Interviewer: The target is an EexN family lipoprotein from Enterobacterales, possibly a single domain of it: MKKSIYLISAVVLAISITACKEQKSEAWYKDHPTETYNTYSDCLKSGESSDNCEFSYRAAKMFARSDNPEISNKFTELFNKKDEIRKQLTN

The starting binder is an antibody Fv: VH: QVQLLESGGGLVQPGRSLRLSCAASGFTLSSSEMHWVRQPPGKGLEWVSGSDSDGSSTVYADSVKGRFTISRDSAKNSLHLQMNSLRVEDTALYYCAKADAKYIEYGGFDDYFGIWGQGTMVTVSS VL: AIRMTQSPSSLSASVGDRVTITCRASQSVNSELNWYQQKPGKAPNLLIYAASILQSGVPSRFSGSGSGTDFTLTISSLQPEDFATYYCQQDQSPYITFGGGTKVEIK

Where does it sit?

Designer: On a mostly helical surface rich in lysine and arginine. The heavy-chain CDR-H2 meets target Glu26 and Lys30, CDR-H3 lies across target Tyr57 and reaches Lys82 and Arg86, and the light chain meets target Arg65 and Asp83. Numbering is sequential along each chain. None of these binders has been made or assayed, so all structures and outcomes are predictions.

Interviewer: What does heavy-chain Ala101Thr do?

Designer: This CDR-H3 alanine only grazes target Glu54 and Arg58. The mutation is predicted to stabilize the complex, and the mutant becomes the incumbent, the design to beat. Threonine rests against target Tyr57, probably filling space that alanine leaves empty. Heavy-chain Asp111 also gains a hydrogen bond to that tyrosine, and the light chain picks up target Asn80.

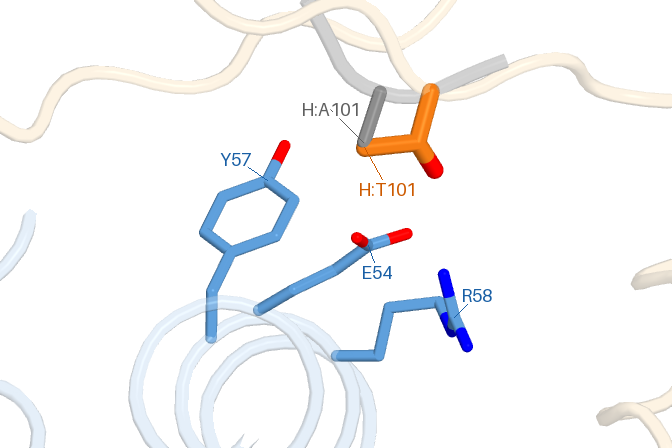
Heavy-chain Ala101Thr near target Glu54, Tyr57 and Arg58, with the old side chain gray, the new one orange and target residues blue. Only one of the repeated predictions is pictured each time, with dashes for its possible hydrogen bonds; the text goes by what most predictions agree on, which may be fewer bonds.

Interviewer: And heavy-chain Asp111Ser with light-chain Pro94Lys?

Designer: The aspartate, in CDR-H3, touches target Tyr57 and forms a salt bridge with Lys61. The proline, in CDR-L3, lies against target Arg65. Together the mutations are predicted to be tolerated without gain, so the incumbent stays. Serine still hydrogen-bonds to target Tyr57 but loses Lys61, while lysine adds a salt bridge to target Asp67. A loss and a gain may be cancelling.

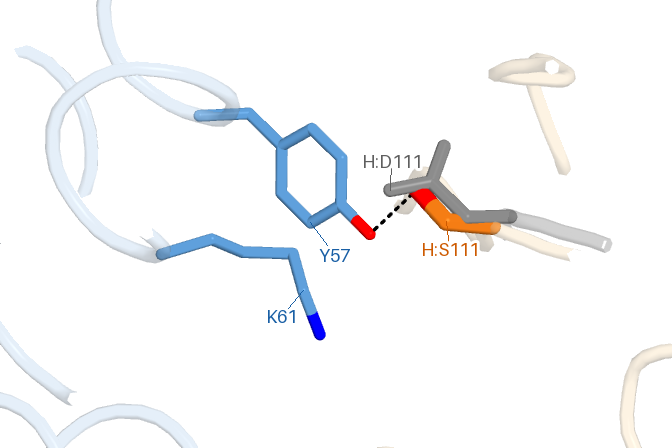
Heavy-chain Asp111Ser beside target Tyr57 and Lys61.

Interviewer: What about light-chain Pro94Lys alone?

Designer: The proline has both packing and a backbone hydrogen bond with target Arg65. Replacing it is expected to enhance affinity, and this mutant takes over. Lysine keeps the packing and reaches target Asp67, which is the likely benefit, although several heavy-chain contacts also shift. The comparison suggests that losing heavy-chain Asp111 offsets this gain in the double mutant.

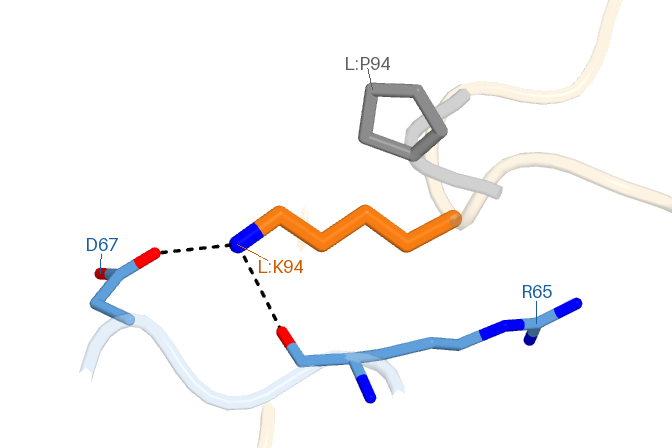
Light-chain Pro94Lys near target Arg65 and Asp67, with the old binder laid onto the new pose.

Interviewer: How does heavy-chain Asp110Glu fare?

Designer: This CDR-H3 aspartate forms salt bridges with target Lys82 and Arg86. The change is predicted to be damaging and is dropped. Glutamate retains only Lys82, and light-chain Asn30 comes away from target Asp83. With the charge unchanged, the extra methylene probably puts the carboxylate in a poorer position.

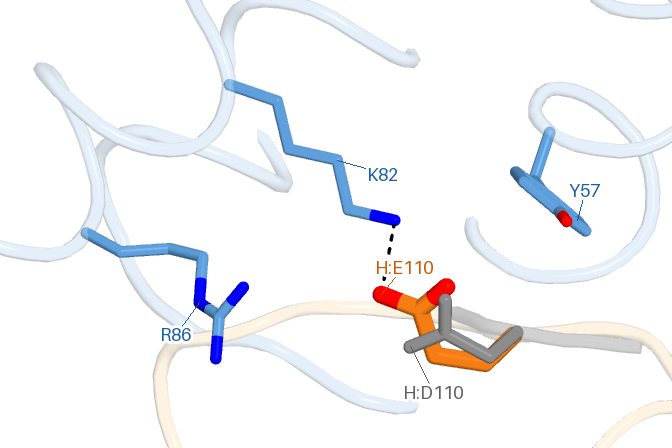
Heavy-chain Asp110Glu with target Tyr57, Lys82 and Arg86.

Interviewer: Take heavy-chain Asp54Tyr together with heavy-chain Thr101Asp.

Designer: The CDR-H2 aspartate pairs with target Lys30, and the threonine lies against target Glu54 and Tyr57. The combination is predicted to destabilize the complex, so neither is kept. The new tyrosine contacts target Glu26 but gives up the salt bridge. The new aspartate pairs with target Arg58, yet sits near the like charge of Glu54, and heavy-chain Asp110 loses its salt bridges. Either mutation could be responsible.

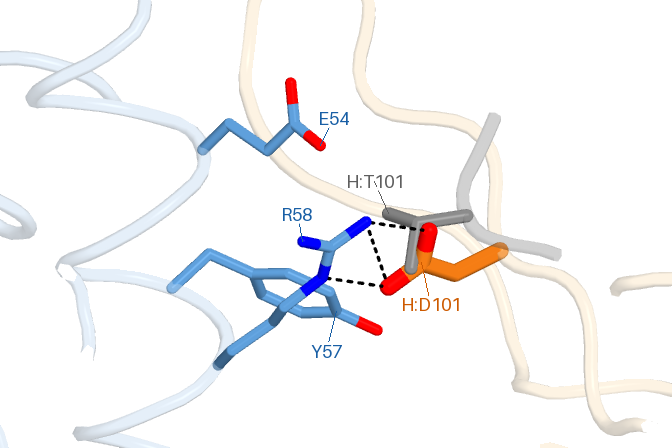
Heavy-chain Thr101Asp among target Glu54, Tyr57 and Arg58.

Interviewer: What about heavy-chain Ile104Gln with heavy-chain Tyr106His?

Designer: Both are in CDR-H3, where the isoleucine brushes target Arg86 and the tyrosine rests on target Gly47. Predicted affinity hardly moves, and the incumbent stands. Glutamine finds no lasting contact, and histidine only skims target Ile85 and Leu89. The original contacts appear to contribute little.

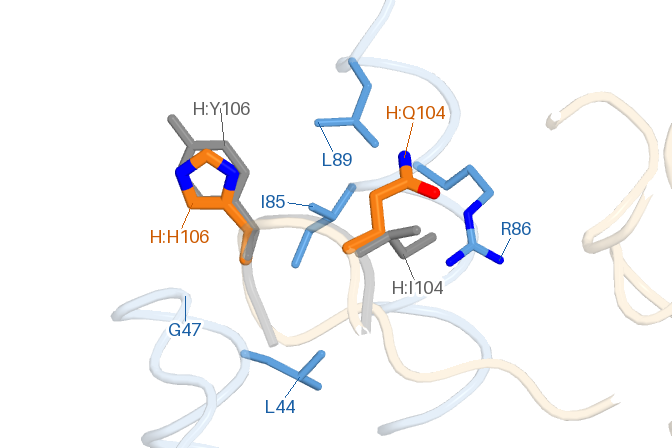
Heavy-chain Tyr106His and Ile104Gln near target Gly47, Ile85, Arg86 and Leu89.

Interviewer: And light-chain Gln92Arg?

Designer: In the incumbent, this CDR-L3 glutamine makes only glancing contact with target Arg65. The mutation is predicted to be advantageous and is carried forward. Arginine hydrogen-bonds to target Asn80. Glutamine makes that bond in an earlier model, but a longer side chain with more donor groups may hold it more easily.

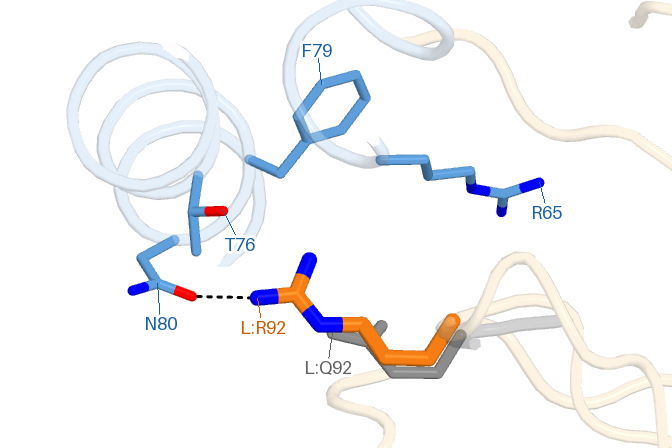
Light-chain Gln92Arg with target Arg65, Thr76, Phe79 and Asn80.

Interviewer: What happens with heavy-chain Ser57Asn plus light-chain Ser93Tyr?

Designer: The heavy-chain serine, in CDR-H2, lies against target Met62, and the light-chain serine, in CDR-L3, just reaches target Arg65. The pair is expected to enhance affinity, and both join the incumbent. Asparagine stays on Met62. The tyrosine makes a backbone hydrogen bond to Arg65 as light-chain Lys94 loses one, and light-chain Ser31 gains a hydrogen bond to target Arg86. The light chain may be seated better, but neither mutation can be credited separately.

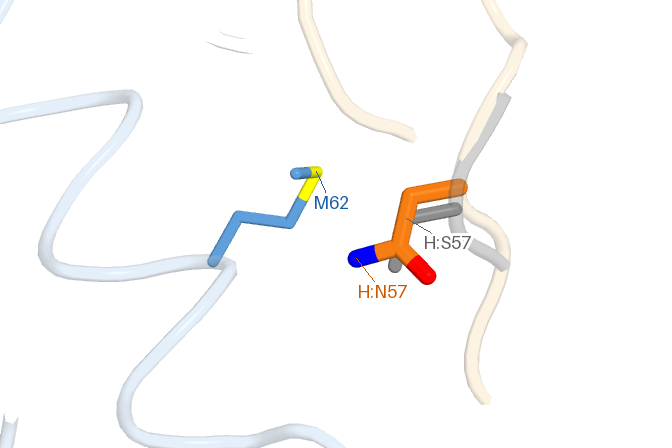
Heavy-chain Ser57Asn beside target Met62.

Interviewer: What does heavy-chain Phe109Tyr change?

Designer: This CDR-H3 ring nestles against target Ser49, Cys53, Glu54 and Tyr57, and its backbone hydrogen-bonds to target Lys82. Tyrosine is predicted to be tolerated, with no advantage, so phenylalanine stays. The new ring trades Ser49 for target Tyr40 and keeps the rest. The aromatic ring the two share probably does the work.

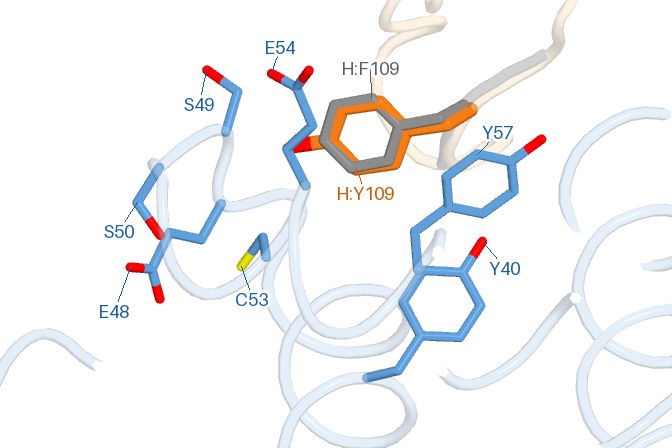
Heavy-chain Phe109Tyr among target Tyr40, Ser49, Cys53, Glu54 and Tyr57.

Interviewer: And heavy-chain Gly107Ser?

Designer: The glycine, also in CDR-H3, lies loosely by target Tyr40, Leu44, Gly47 and Lys82. The complex is predicted to be about as stable as before, and the mutation is not adopted. Serine packs against target Arg86 and hydrogen-bonds to it, while light-chain Asp91 gains a salt bridge to target Lys61. The contacts do not explain why this brings no benefit.

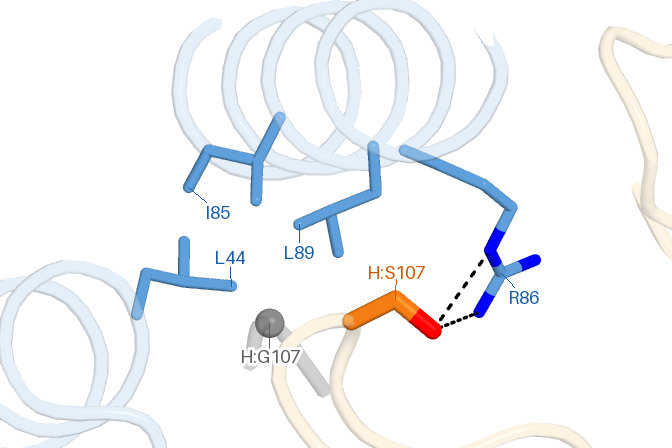
Heavy-chain Gly107Ser near target Leu44, Ile85, Arg86 and Leu89.

Interviewer: How about heavy-chain Asp52Asn?

Designer: This CDR-H2 aspartate forms a salt bridge with target Lys30. The mutation is expected to reduce affinity, so the aspartate remains. Asparagine hardly reaches the lysine, and light-chain Tyr93 loses its bond to target Arg65. Since the two side chains are nearly the same shape, the missing charge is the likely cause.

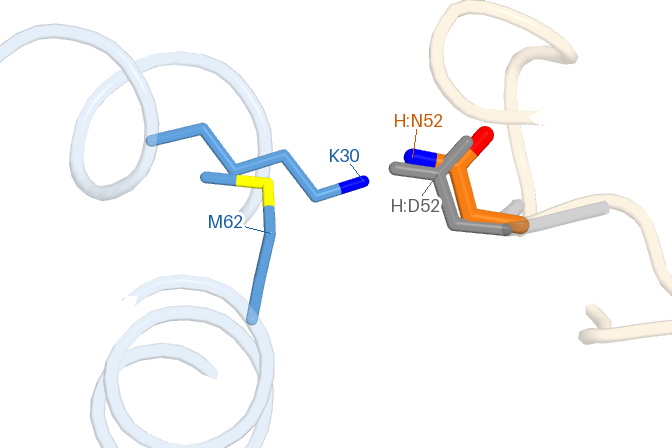
Heavy-chain Asp52Asn with target Lys30 and Met62.

Interviewer: And position 52 on the other chain, light-chain Ser52Thr?

Designer: That serine is in CDR-L2 and has no persistent contact with the target. The swap is predicted to be neutral and is left out. Threonine makes no lasting contact either, so its extra methyl presumably has nothing to act on.

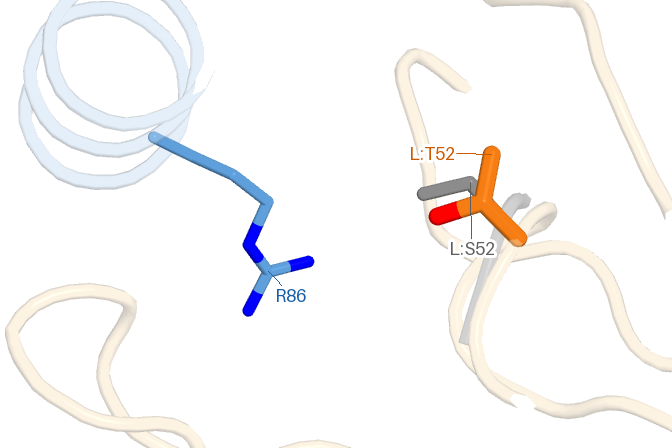
Light-chain Ser52Thr near target Arg86.

Interviewer: What does heavy-chain Gly107Ile do?

Designer: It replaces the same glycine, which grazes target Tyr40, Leu44, Gly47 and Lys82. Isoleucine is predicted to be tolerated but does not displace the incumbent. It leans on target Arg86, and light-chain Asp91 pairs with target Lys61, while light-chain Glu32 loses target Lys82 and light-chain Tyr93 loses its bond to target Arg65. The position seems to have room for polar or hydrophobic side chains without rewarding either.

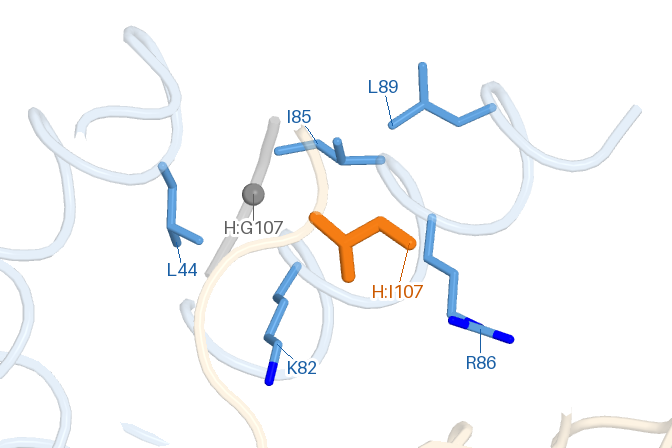
Heavy-chain Gly107Ile among target Leu44, Lys82, Ile85, Arg86 and Leu89.

Interviewer: And heavy-chain Ser56Thr with light-chain Ala50Ser?

Designer: The CDR-H2 serine skims target Lys30, and the CDR-L2 alanine skims target Arg86. No real change in affinity is expected, and neither is kept. Threonine has no stable contact, while the new serine makes a backbone hydrogen bond to Arg86. That bond may do little more than replace one to water.

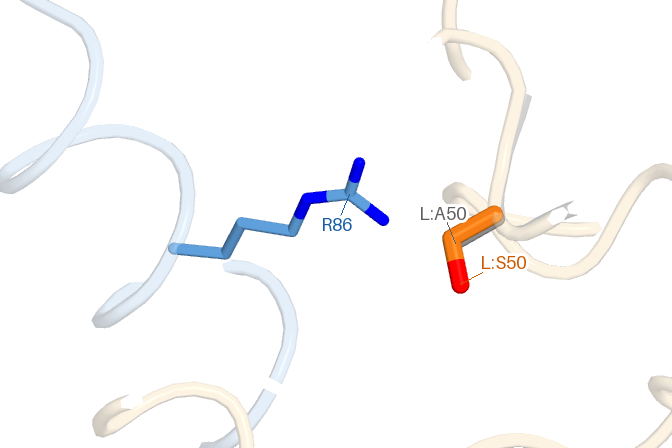
Light-chain Ala50Ser beside target Arg86.

Interviewer: What happens with light-chain Arg92Gln?

Designer: This restores the starting residue in place of the arginine that hydrogen-bonds to target Asn80. It is predicted to be severely damaging, so arginine stays. Glutamine merely brushes target Arg65 and Phe79, and light-chain Ser31 loses its bond to target Arg86. This agrees with the earlier gain and suggests that the arginine helps position the light chain.

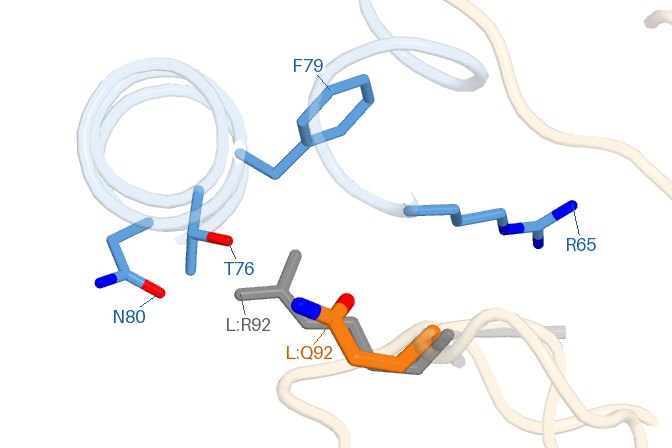
Light-chain Arg92Gln with target Arg65, Thr76, Phe79 and Asn80.

Interviewer: What about heavy-chain Glu105Ala?

Designer: This CDR-H3 glutamate makes only slight contact with target Leu89. Trimming it is predicted to be tolerated, and the incumbent is unchanged. Alanine has no lasting contact, while heavy-chain Tyr103 picks up target Glu48. Without a salt-bridge partner, this acid probably has little to lose.

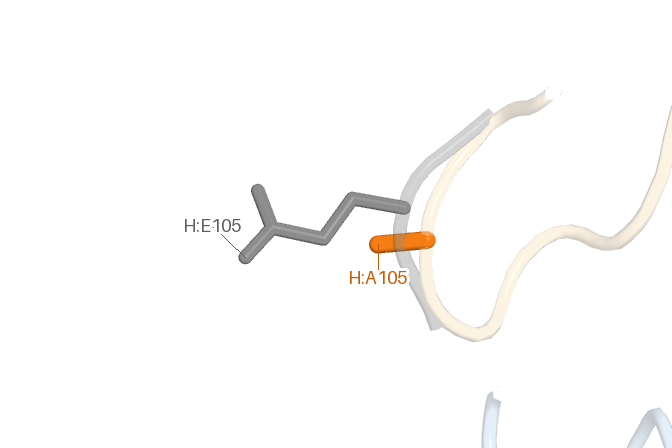
Heavy-chain Glu105Ala, with no target residue close enough to be drawn.

Interviewer: And heavy-chain Phe109Tyr combined with light-chain Ser52Thr?

Designer: The phenylalanine sits against target Ser49, Cys53, Glu54 and Tyr57, while the serine stands clear of the target. The pair is predicted to leave stability about the same and is not retained. Tyrosine again exchanges Ser49 for target Tyr40, and threonine stays out of contact. There is no sign that the two cooperate.

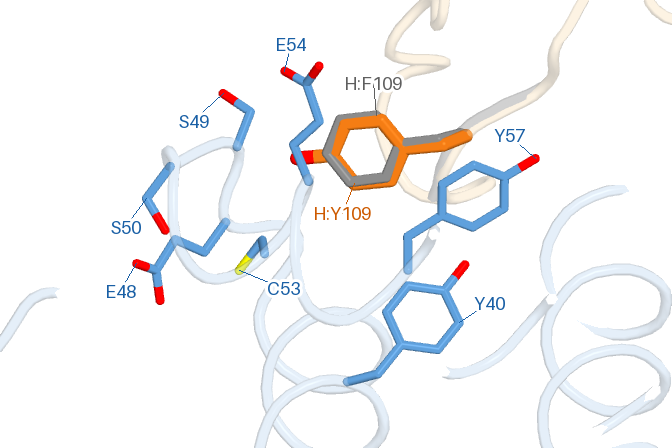
Heavy-chain Phe109Tyr with target Tyr40, Ser49, Cys53, Glu54 and Tyr57.

Interviewer: How does heavy-chain Ser53Asn fare?

Designer: This CDR-H2 serine hydrogen-bonds to target Glu26. Affinity is expected to hold steady, so the incumbent remains. Asparagine bonds to both target Glu26 and Lys30, but light-chain Arg92 loses its bond to target Asn80. The changes may offset each other, or that bond may be only part of the arginine's value.

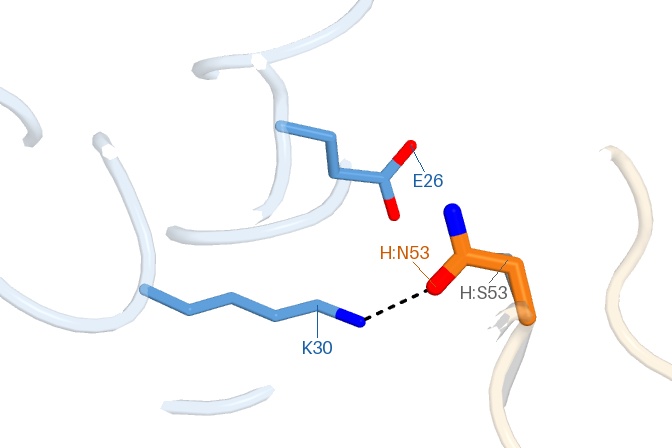
Heavy-chain Ser53Asn beside target Glu26 and Lys30.

Interviewer: Which design comes out best overall?

Designer: The one carrying heavy-chain Ala101Thr and Ser57Asn with light-chain Gln92Arg, Ser93Tyr and Pro94Lys. It is predicted to be far better than the start, and its interface is modelled with confidence.

Its sequence is: VH: QVQLLESGGGLVQPGRSLRLSCAASGFTLSSSEMHWVRQPPGKGLEWVSGSDSDGSNTVYADSVKGRFTISRDSAKNSLHLQMNSLRVEDTALYYCAKADTKYIEYGGFDDYFGIWGQGTMVTVSS VL: AIRMTQSPSSLSASVGDRVTITCRASQSVNSELNWYQQKPGKAPNLLIYAASILQSGVPSRFSGSGSGTDFTLTISSLQPEDFATYYCQQDRYKYITFGGGTKVEIK

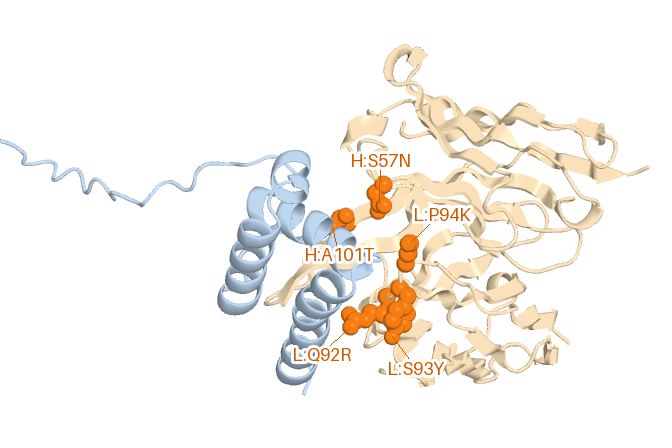
The whole final complex, with the target pale blue, the binder pale orange and side chains that differ from the start as orange spheres.

Interviewer: So what does this target want from a binder?

Designer: The predictions favor well-placed acids facing its basic residues: heavy-chain Asp52 at target Lys30, heavy-chain Asp110 at target Lys82 and, by inference, heavy-chain Asp111 at target Lys61. Around target Tyr57, they favor threonine at heavy-chain 101 and accept either phenylalanine or tyrosine at heavy-chain 109.

In CDR-L3 they favor long basic side chains, above all light-chain Arg92 toward target Asn80, along with light-chain Lys94 toward target Asp67. Heavy-chain Asn57 and light-chain Tyr93 are supported only as a pair.

They argue against neutralizing heavy-chain Asp52, lengthening heavy-chain Asp110 or returning light-chain Arg92 to glutamine. An acid beside target Glu54 and the loss of heavy-chain Asp54 are both suspect, though seen only together. The substitutions at heavy-chain 104 to 107 and in CDR-L2 bring no predicted gain, even when they add contacts to target Arg86.